Engineer: The target is a STAS domain protein from Leptospira: MEYIRKYSYFEIRKKTKAVEIEPLVAEVNDQVLNELNSVLAMAFYETNRHVKLEISKFDTLPFTVIEKLIKYALDLREKNRVLILSKPKPPIRKYIKTFSLEELILIL

The starting antibody Fv, numbered sequentially along each chain, is: VH: EVQLVQSGAEVKKPGASVKVSCKASGYTFTKYAIHWVRQAPGQGLEWIGGIEPFINRKYYRRKFQGRVTMTADTSTSTVYMELSSLRSEDTAVYYCARTGGPIGYLVSGFGYWGQGTLVTVSS VL: DVQVTQSPSSLSASVGDRVTITCRSSQSVTDSDGDNDLSWYLHKPGKAPQLLIYDASNRASGVPDRFSGSGSGTDFTLTISSLQPEDFATYYCLQDYEYPYTFGQGTKVEIK

Predicted starting complex, target first:
């Protein structure tokens, strides 16, 4: 049986080839950010899988979150793993293109 | 339309190597894994391994580890499978196949297949 | 490693018959969302395999509705509701739940 940890702001699904992280909220406050750090750490240290973050609920992401995701993607890359951002709304998709992140982060 | 076009048939001697190409078109090459499957005469389908071109991540069935190398060339949207130290039991049709969904959607199975490449190993 | 065993190894049937092929895995191939990492293929000599069913029960694009799949966990079934002349072939199931991916040994369907 896969280890399952309960989170207040995120639903976690450990699939065979990726850990899927689904935010249950549409905005990132300090409490959500603290839990995001814990969820990302769990996915990184407790699995060897790709990490998929579903972001369809967000109109925008704070730049500090984007920077965190870039650092996270680089850390995953060193372990031969991929950060996947799925279902970005147009403003976030534009940010990804502006920062030329499509080579580092897989966008679905 | 999604297409996978493989290189032509090969005849090889035991101990040689073969490199089969699989050129992909009709989709974003780096978003999907490509796998290799073979069928020897009178046998079933056998998975050899796969490659994720986005990060050049590779997976090999243990019996092929050390003899198989898979590579991807993103500039030409082509994957290659090289099998070395060939033996007569390696005579087979080799297929490349693409996953049904991109990395992270985890849709089962191989939705698109190349036409196959016959590799014959004979003395 | 996950072993996958098909039954029967071969069968003979007439056009119009209902055909059932089973696939049993040595351990569950159901993921944490309840999705089944099992697919079915049709393979004819000289042609590439063709995906029929993915995720145990979903028909691939362009596949006739006489083909259906069911099952979960370790036990899976491919059903052809009314066999057609073009359906004689060898059928394979594949688990892609964990590496190494493994095919069943195949089921040859022959027309009487």
């Amino acid at each position: 049986m896969e280890y399952i940890r309960k989170y207040s702001y995120f639903e976690i699904r450990k699939k065979t080839k990726a850990v899927e992280i689904e935010p249950l909220v549409a905005e990132v406050n300090d409490q959500v950010l603290n839990e995001l750090n814990s969820v990302l750490a769990m996915a990184f240290y407790e699995t060897n899988r790709h990490v998929k973050l579903e972001i369809s609920k967000f109109d925008t992401l704070p730049f500090t979150v984007i920077e965190k995701l870039i650092k996270y993607a680089l850390d995953l890359r060193e372990k031969n793993r991929v950060l996947i951002l799925s279902k970005p709304k147009p403003p976030i998709r534009k940010y990804i293109k502006t920062f030329s992140l499509e080579e580092l982060i897989l966008i679905l | 339309e999604v297409q996978l076009v493989q290189s032509g048939a090969e005849v090889k001697k035991p101990g040689a190597s073969v490199k089969v190409s699989c050129k992909a078109s009709g989709y974003t090459f780096t978003k999907y894994a490509i796998h290799w499957v073979r069928q020897a005469p009178g046998q079933g389908l056998e998975w050899i391994g796969g490659i994720e071109p986005f990060i050049n991540r590779k997976y090999y069935r243990r019996k092929f580890q050390g003899r198989v190398t898979m590579t991807a060339d993103t500039s030409t949207s082509t994957v290659y499978m090289e099998l070395s130290s060939l033996r007569s039991e390696d005579t087979a049709v080799y297929y490349c196949a693409r996953t049904g969904g991109p990395i992270g959607y985890l849709v089962s199975g191989f939705g698109y297949w190349g036409q196959g490449t016959l590799v014959t190993v004979s003395s | 490693d996950v072993q996958v065993t098909q039954s029967p190894s071969s069968l003979s049937a007439s056009v119009g018959d209902r055909v059932t092929i089973t696939c049993r895995s040595s351990q569950s191939v159901t993921d944490s969302d309840g999705d089944n990492d099992l697919s079915w293929y049709l393979h004819k000599p000289g042609k590439a395999p063709q995906l029929l069913i993915y995720d145990a029960s979903n028909r691939a694009s362009g596949v006739p509705d006489r083909f259906s799949g069911s099952g979960s966990g370790t036990d899976f079934t491919l059903t052809i509701s009314s066999l057609q002349p073009e359906d004689f072939a060898t059928y394979y199931c594949l688990q892609d739940y964990e590496y190494p991916y493994t095919f069943g040994q195949g089921t040859k369907v022959e027309i009487k």

What is the site?

Analyst: The heavy chain covers a hydrophobic patch around target V82 and L104 to L108, while the light chain meets target K15, T16 and K17. All structures and outcomes here come from computed models of the complex, not from measurements.

Engineer: Take heavy-chain I55V + light-chain D31E. I55, in CDR-H2, rests against target R77 and N80 to V82; D31, in CDR-L1, grazes target K15. Is predicted binding better or worse?

Analyst: Far better, and this mutant becomes the parent. V55 gains a backbone hydrogen bond to target N80, and E31 hydrogen-bonds to target T16. Glutamate's longer reach may help, but neither swap is isolated.

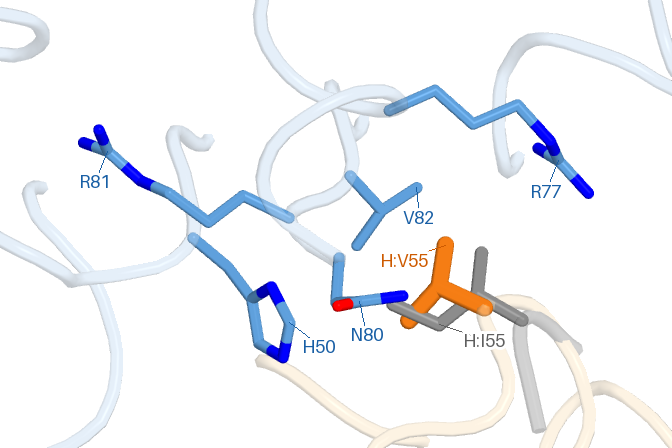
Heavy-chain I55V, old side chain gray and new orange, with target R77, N80 and V82 in blue. Only one of the repeated predictions is pictured each time, with dashes for its possible hydrogen bonds; some don't hold up in repeat predictions, and the text doesn't count them.

Engineer: In heavy-chain F54T + L106I, F54 lies on target V82 and L104 to L106, while the binder's L106, in CDR-H3, touches target K15 and K17. Is affinity gained or lost?

Analyst: The prediction is a loss. I106 keeps both lysine contacts, but T54 leaves the hydrophobic patch, probably being too small and polar to cover it.

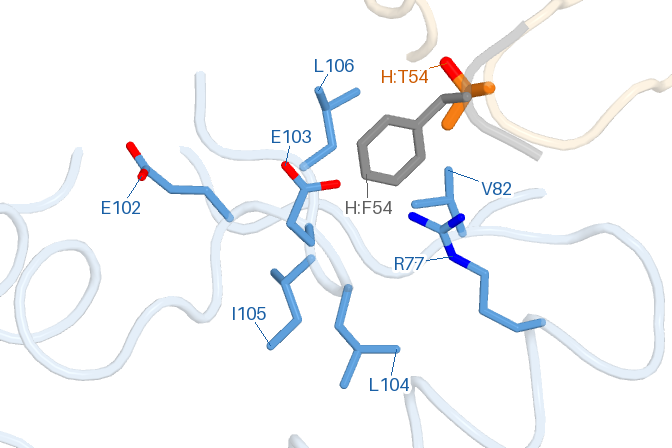
Heavy-chain F54T with target R77, V82 and E102 to L106.

Engineer: Heavy-chain F54I + light-chain D96Q replaces the same ring, plus a CDR-L3 residue whose backbone bonds to target K17. What happens to engagement?

Analyst: It is expected to weaken. Q96 keeps that bond, but I54 packs only against target L106. Hydrophobicity alone seems not to replace the ring.

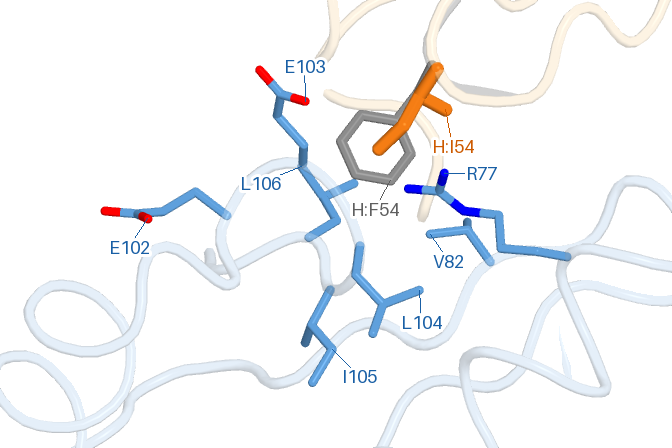
Heavy-chain F54I near target V82 and L104 to L106.

Engineer: With heavy-chain I103L + G104I, in CDR-H3, I103 contacts target L106 and G104 skims target A18, E20, K52 and I84. How does the favourability of binding change?

Analyst: It goes down in the model. L103 adds target V82 and I104 meets target K17, so the contacts don't explain the drop. The loop may need glycine's flexibility.

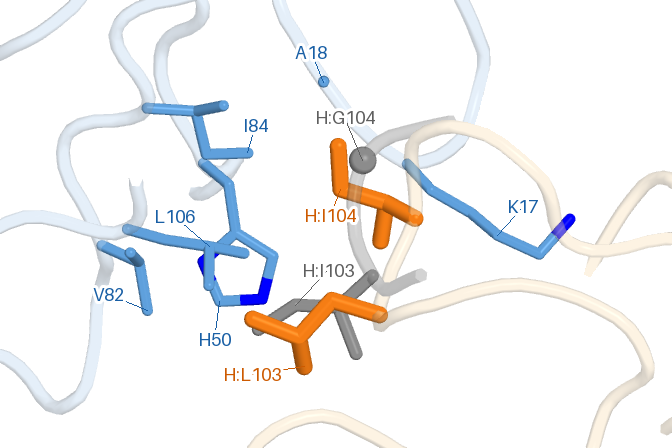
Heavy-chain I103L + G104I with target K17, V82, I84 and L106.

Engineer: Consider heavy-chain V55Y + light-chain S32F. V55 sits against target N80 and V82; S32 brushes target R13 to K15. Better or worse than the parent?

Analyst: Predicted binding is far worse. The complex cannot be placed reliably, so there are no new contacts to interpret. Either bulky ring might crowd the interface.

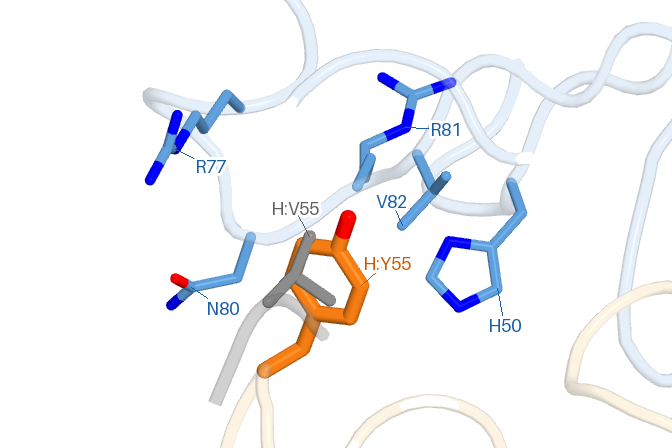
Heavy-chain V55Y with target H50, R77 and N80 to V82.

Engineer: In heavy-chain R57N + light-chain S32D, R57 bonds to the target's N48 backbone and touches its N80, while S32 is peripheral. Does affinity rise or fall?

Analyst: It is predicted to fall. N57 bonds to the target's N80 backbone instead, heavy-chain V55 loses its own bond to N80, and D32 only grazes target K14. Asparagine may be too short to stand in for arginine.

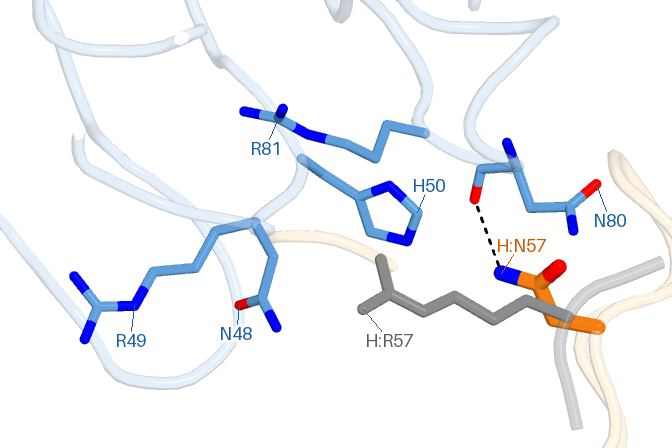
Heavy-chain R57N beside target N48, N80 and R81.

Engineer: Light-chain D37Y + Y99G changes two marginal contacts, D37 near target T16 and K17, and Y99 near that same lysine. What do you predict for engagement?

Analyst: Probably stronger, and both swaps carry forward. Y37 lies against target T16 and K17, while G99 has no lasting contact. The new ring plausibly covers their nonpolar parts, though either swap could contribute.

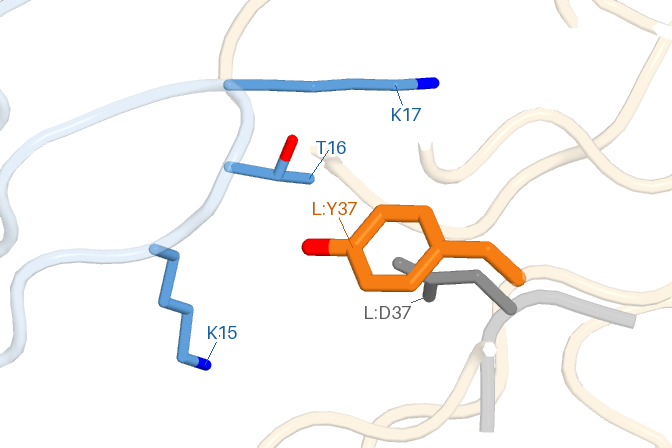
Light-chain D37Y with target K15, T16 and K17.

Engineer: Now heavy-chain L106S + light-chain E31D. The leucine touches target K15 and A18, and its backbone bonds to target K17. E31 touches target K15 and bonds to the target's T16 backbone. Does binding become more favourable or less?

Analyst: Less, as computed. S106 makes only glancing contacts, and D31 forms a salt bridge with target K15 but loses the T16 bond. Aspartate's shorter reach may be the cost.

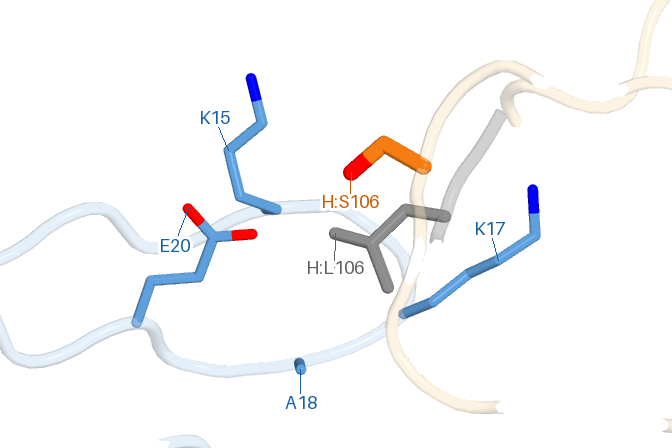
Heavy-chain L106S near target K15, K17, A18 and E20.

Engineer: For heavy-chain G104P + light-chain Y97N, the G104 backbone now bonds to target K52, while Y97 holds target T16 through packing and a backbone bond. Better or worse?

Analyst: Far worse, by prediction. P104 meets target K17, A18, H50 and I84, but both bonds disappear and N97 hardly reaches the target. Proline may distort the loop, and losing the tyrosine could also matter.

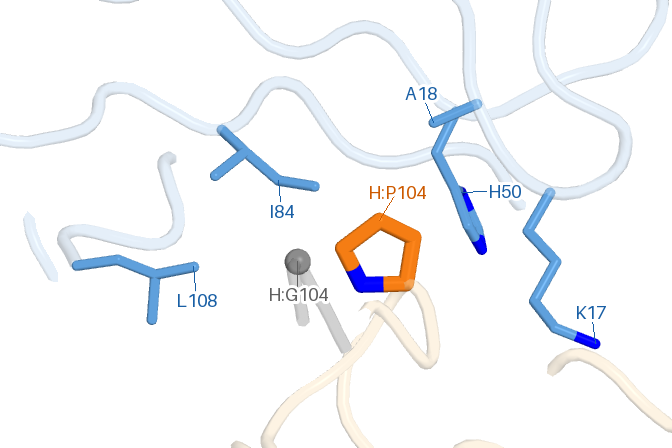
Heavy-chain G104P with target K17, A18, H50 and I84.

Engineer: In heavy-chain F54M + light-chain D96S, F54 covers its patch with a backbone bond to target R77, and D96 now also forms a salt bridge with target K17. Gain or loss of affinity?

Analyst: A large predicted loss. M54 keeps most of the patch but not the R77 bond. S96 disengages, and light-chain Y37 loses its packing, so the damage may span both chains.

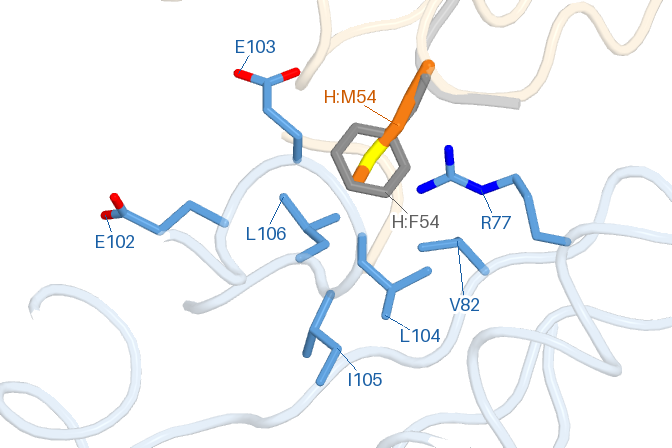
Heavy-chain F54M with target R77, V82 and E102 to L106.

Engineer: Take heavy-chain K31M + light-chain Y37S. K31, in CDR-H1, touches target L106; Y37 covers target T16 and K17. How does engagement respond?

Analyst: It is expected to be much weaker. M31 retains the leucine contact, whereas S37 loses hold of the target. That points toward the missing ring, without clearing methionine.

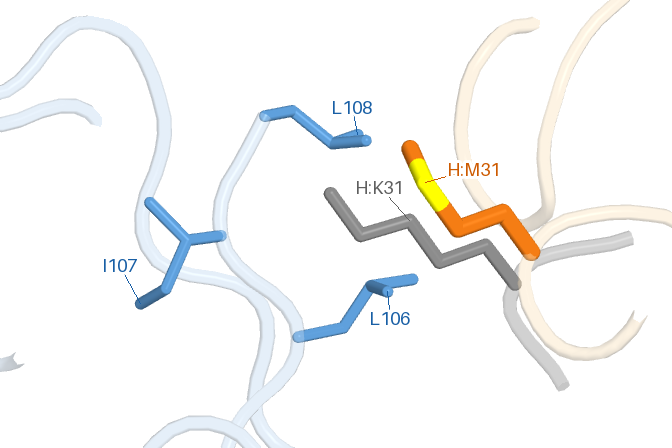
Heavy-chain K31M beside target L106, I107 and L108.

Engineer: With heavy-chain Y105T + L106S, the tyrosine only skims target L108, while the leucine contacts target K15, K17 and A18. How is the favourability of binding affected?

Analyst: It goes up in the model, making this the parent. Both new residues touch the target only lightly, and light-chain Y101 gains a hydrogen bond to target K17. Other bonds are lost, so the contacts give no clear explanation. Since L106S also appears in a losing mutant, its accompanying swap probably matters.

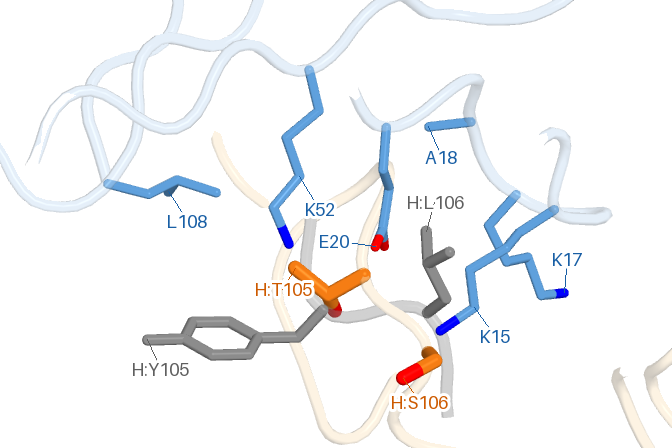
Heavy-chain Y105T + L106S with target K15, K17, K52 and L108.

Engineer: Heavy-chain F54I + light-chain E31Q replaces the ring on the hydrophobic patch and the glutamate at target K15 and T16. Better or worse than this parent?

Analyst: Modelled binding is worse. Q31 preserves the glutamate's contacts, but I54 gives up target E103, L104 and I105. Reduced coverage is the likelier cause, although a charge is lost too.

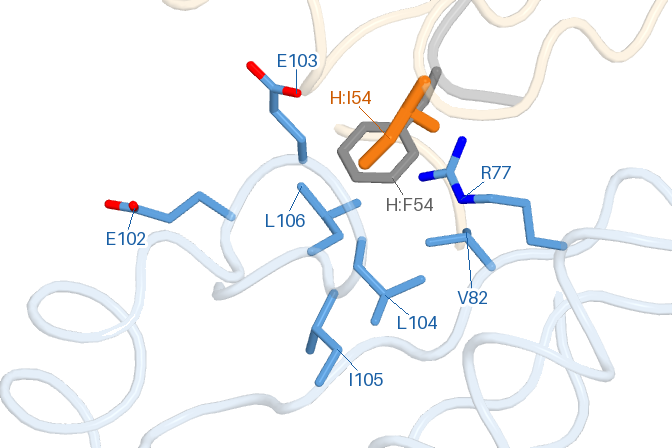
Heavy-chain F54I with target R77, V82 and E102 to L106.

Engineer: In light-chain D96G + Y101I, both old residues hydrogen-bond to target K17, D96 through its backbone. Does the mutant gain or lose affinity?

Analyst: It is predicted to lose affinity. G96 keeps the backbone bond, while I101 falls out of contact. Losing tyrosine's bond is a plausible reason, as is a looser loop.

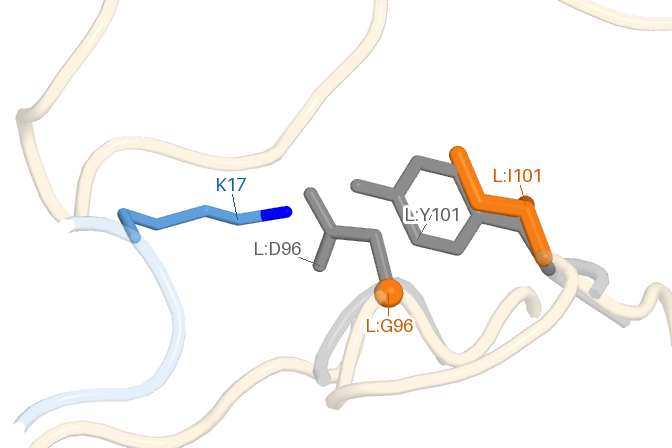
Light-chain D96G + Y101I beside target K17.

Engineer: Consider heavy-chain F54Y + light-chain D35E. F54 covers target V82 and E103 to L106, and D35 pairs with target K15. What is the consequence for engagement?

Analyst: Much weaker, the model suggests. E35 keeps the salt bridge. Y54 bonds to the backbones of target E102 and I105, but packs only against target R77 and V82. Accommodating the hydroxyl may pull the ring off the patch.

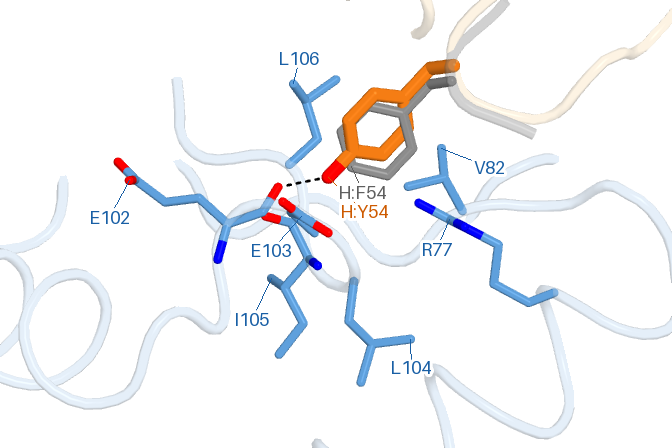
Heavy-chain F54Y with target R77, V82, E102 and I105.

Engineer: Which design ranks highest overall?

Analyst: The one carrying heavy-chain I55V + Y105T + L106S and light-chain D31E + D37Y + Y99G. It is predicted to bind far better than the start, with a confidently modelled interface. Its sequence is: VH: EVQLVQSGAEVKKPGASVKVSCKASGYTFTKYAIHWVRQAPGQGLEWIGGIEPFVNRKYYRRKFQGRVTMTADTSTSTVYMELSSLRSEDTAVYYCARTGGPIGTSVSGFGYWGQGTLVTVSS VL: DVQVTQSPSSLSASVGDRVTITCRSSQSVTESDGDNYLSWYLHKPGKAPQLLIYDASNRASGVPDRFSGSGSGTDFTLTISSLQPEDFATYYCLQDYEGPYTFGQGTKVEIK

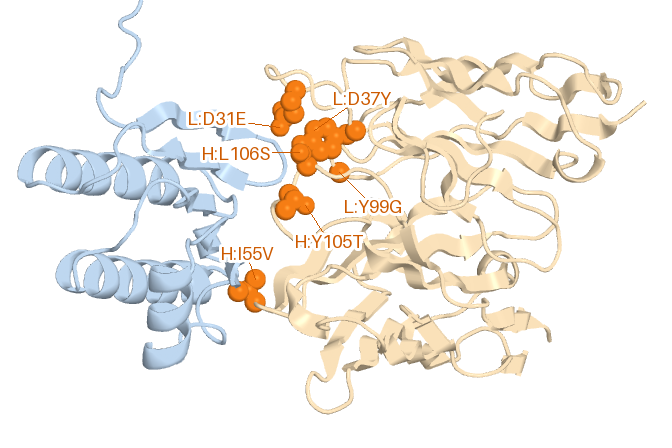
The final complex, target pale blue and binder pale orange, with side chains that differ from the start as orange spheres.

Engineer: What does this target want from a binder?

Analyst: The swaps come in pairs, so preferences at single positions are inferences. On the hydrophobic patch, the predictions favor phenylalanine at heavy-chain 54, flanked by compact V55 and long R57 near target N80. Heavy-chain K31, E52 and P102 complete that side, at target L106, H50 and L108 respectively. In CDR-H3, they favor glycine at 104 and the small polar pair T105 and S106.

Around target K15 to K17, they favor light-chain acids and tyrosines: E31 reaching the target's T16 backbone, D33 and D35 pairing with its K15, and Y37, Y97, Y101 and the D96 backbone holding its T16 and K17.

They argue against replacing heavy-chain F54, even with tyrosine, enlarging or stiffening heavy-chain G104, putting rings at heavy-chain 55 and light-chain 32 together, or removing those contacting light-chain tyrosines.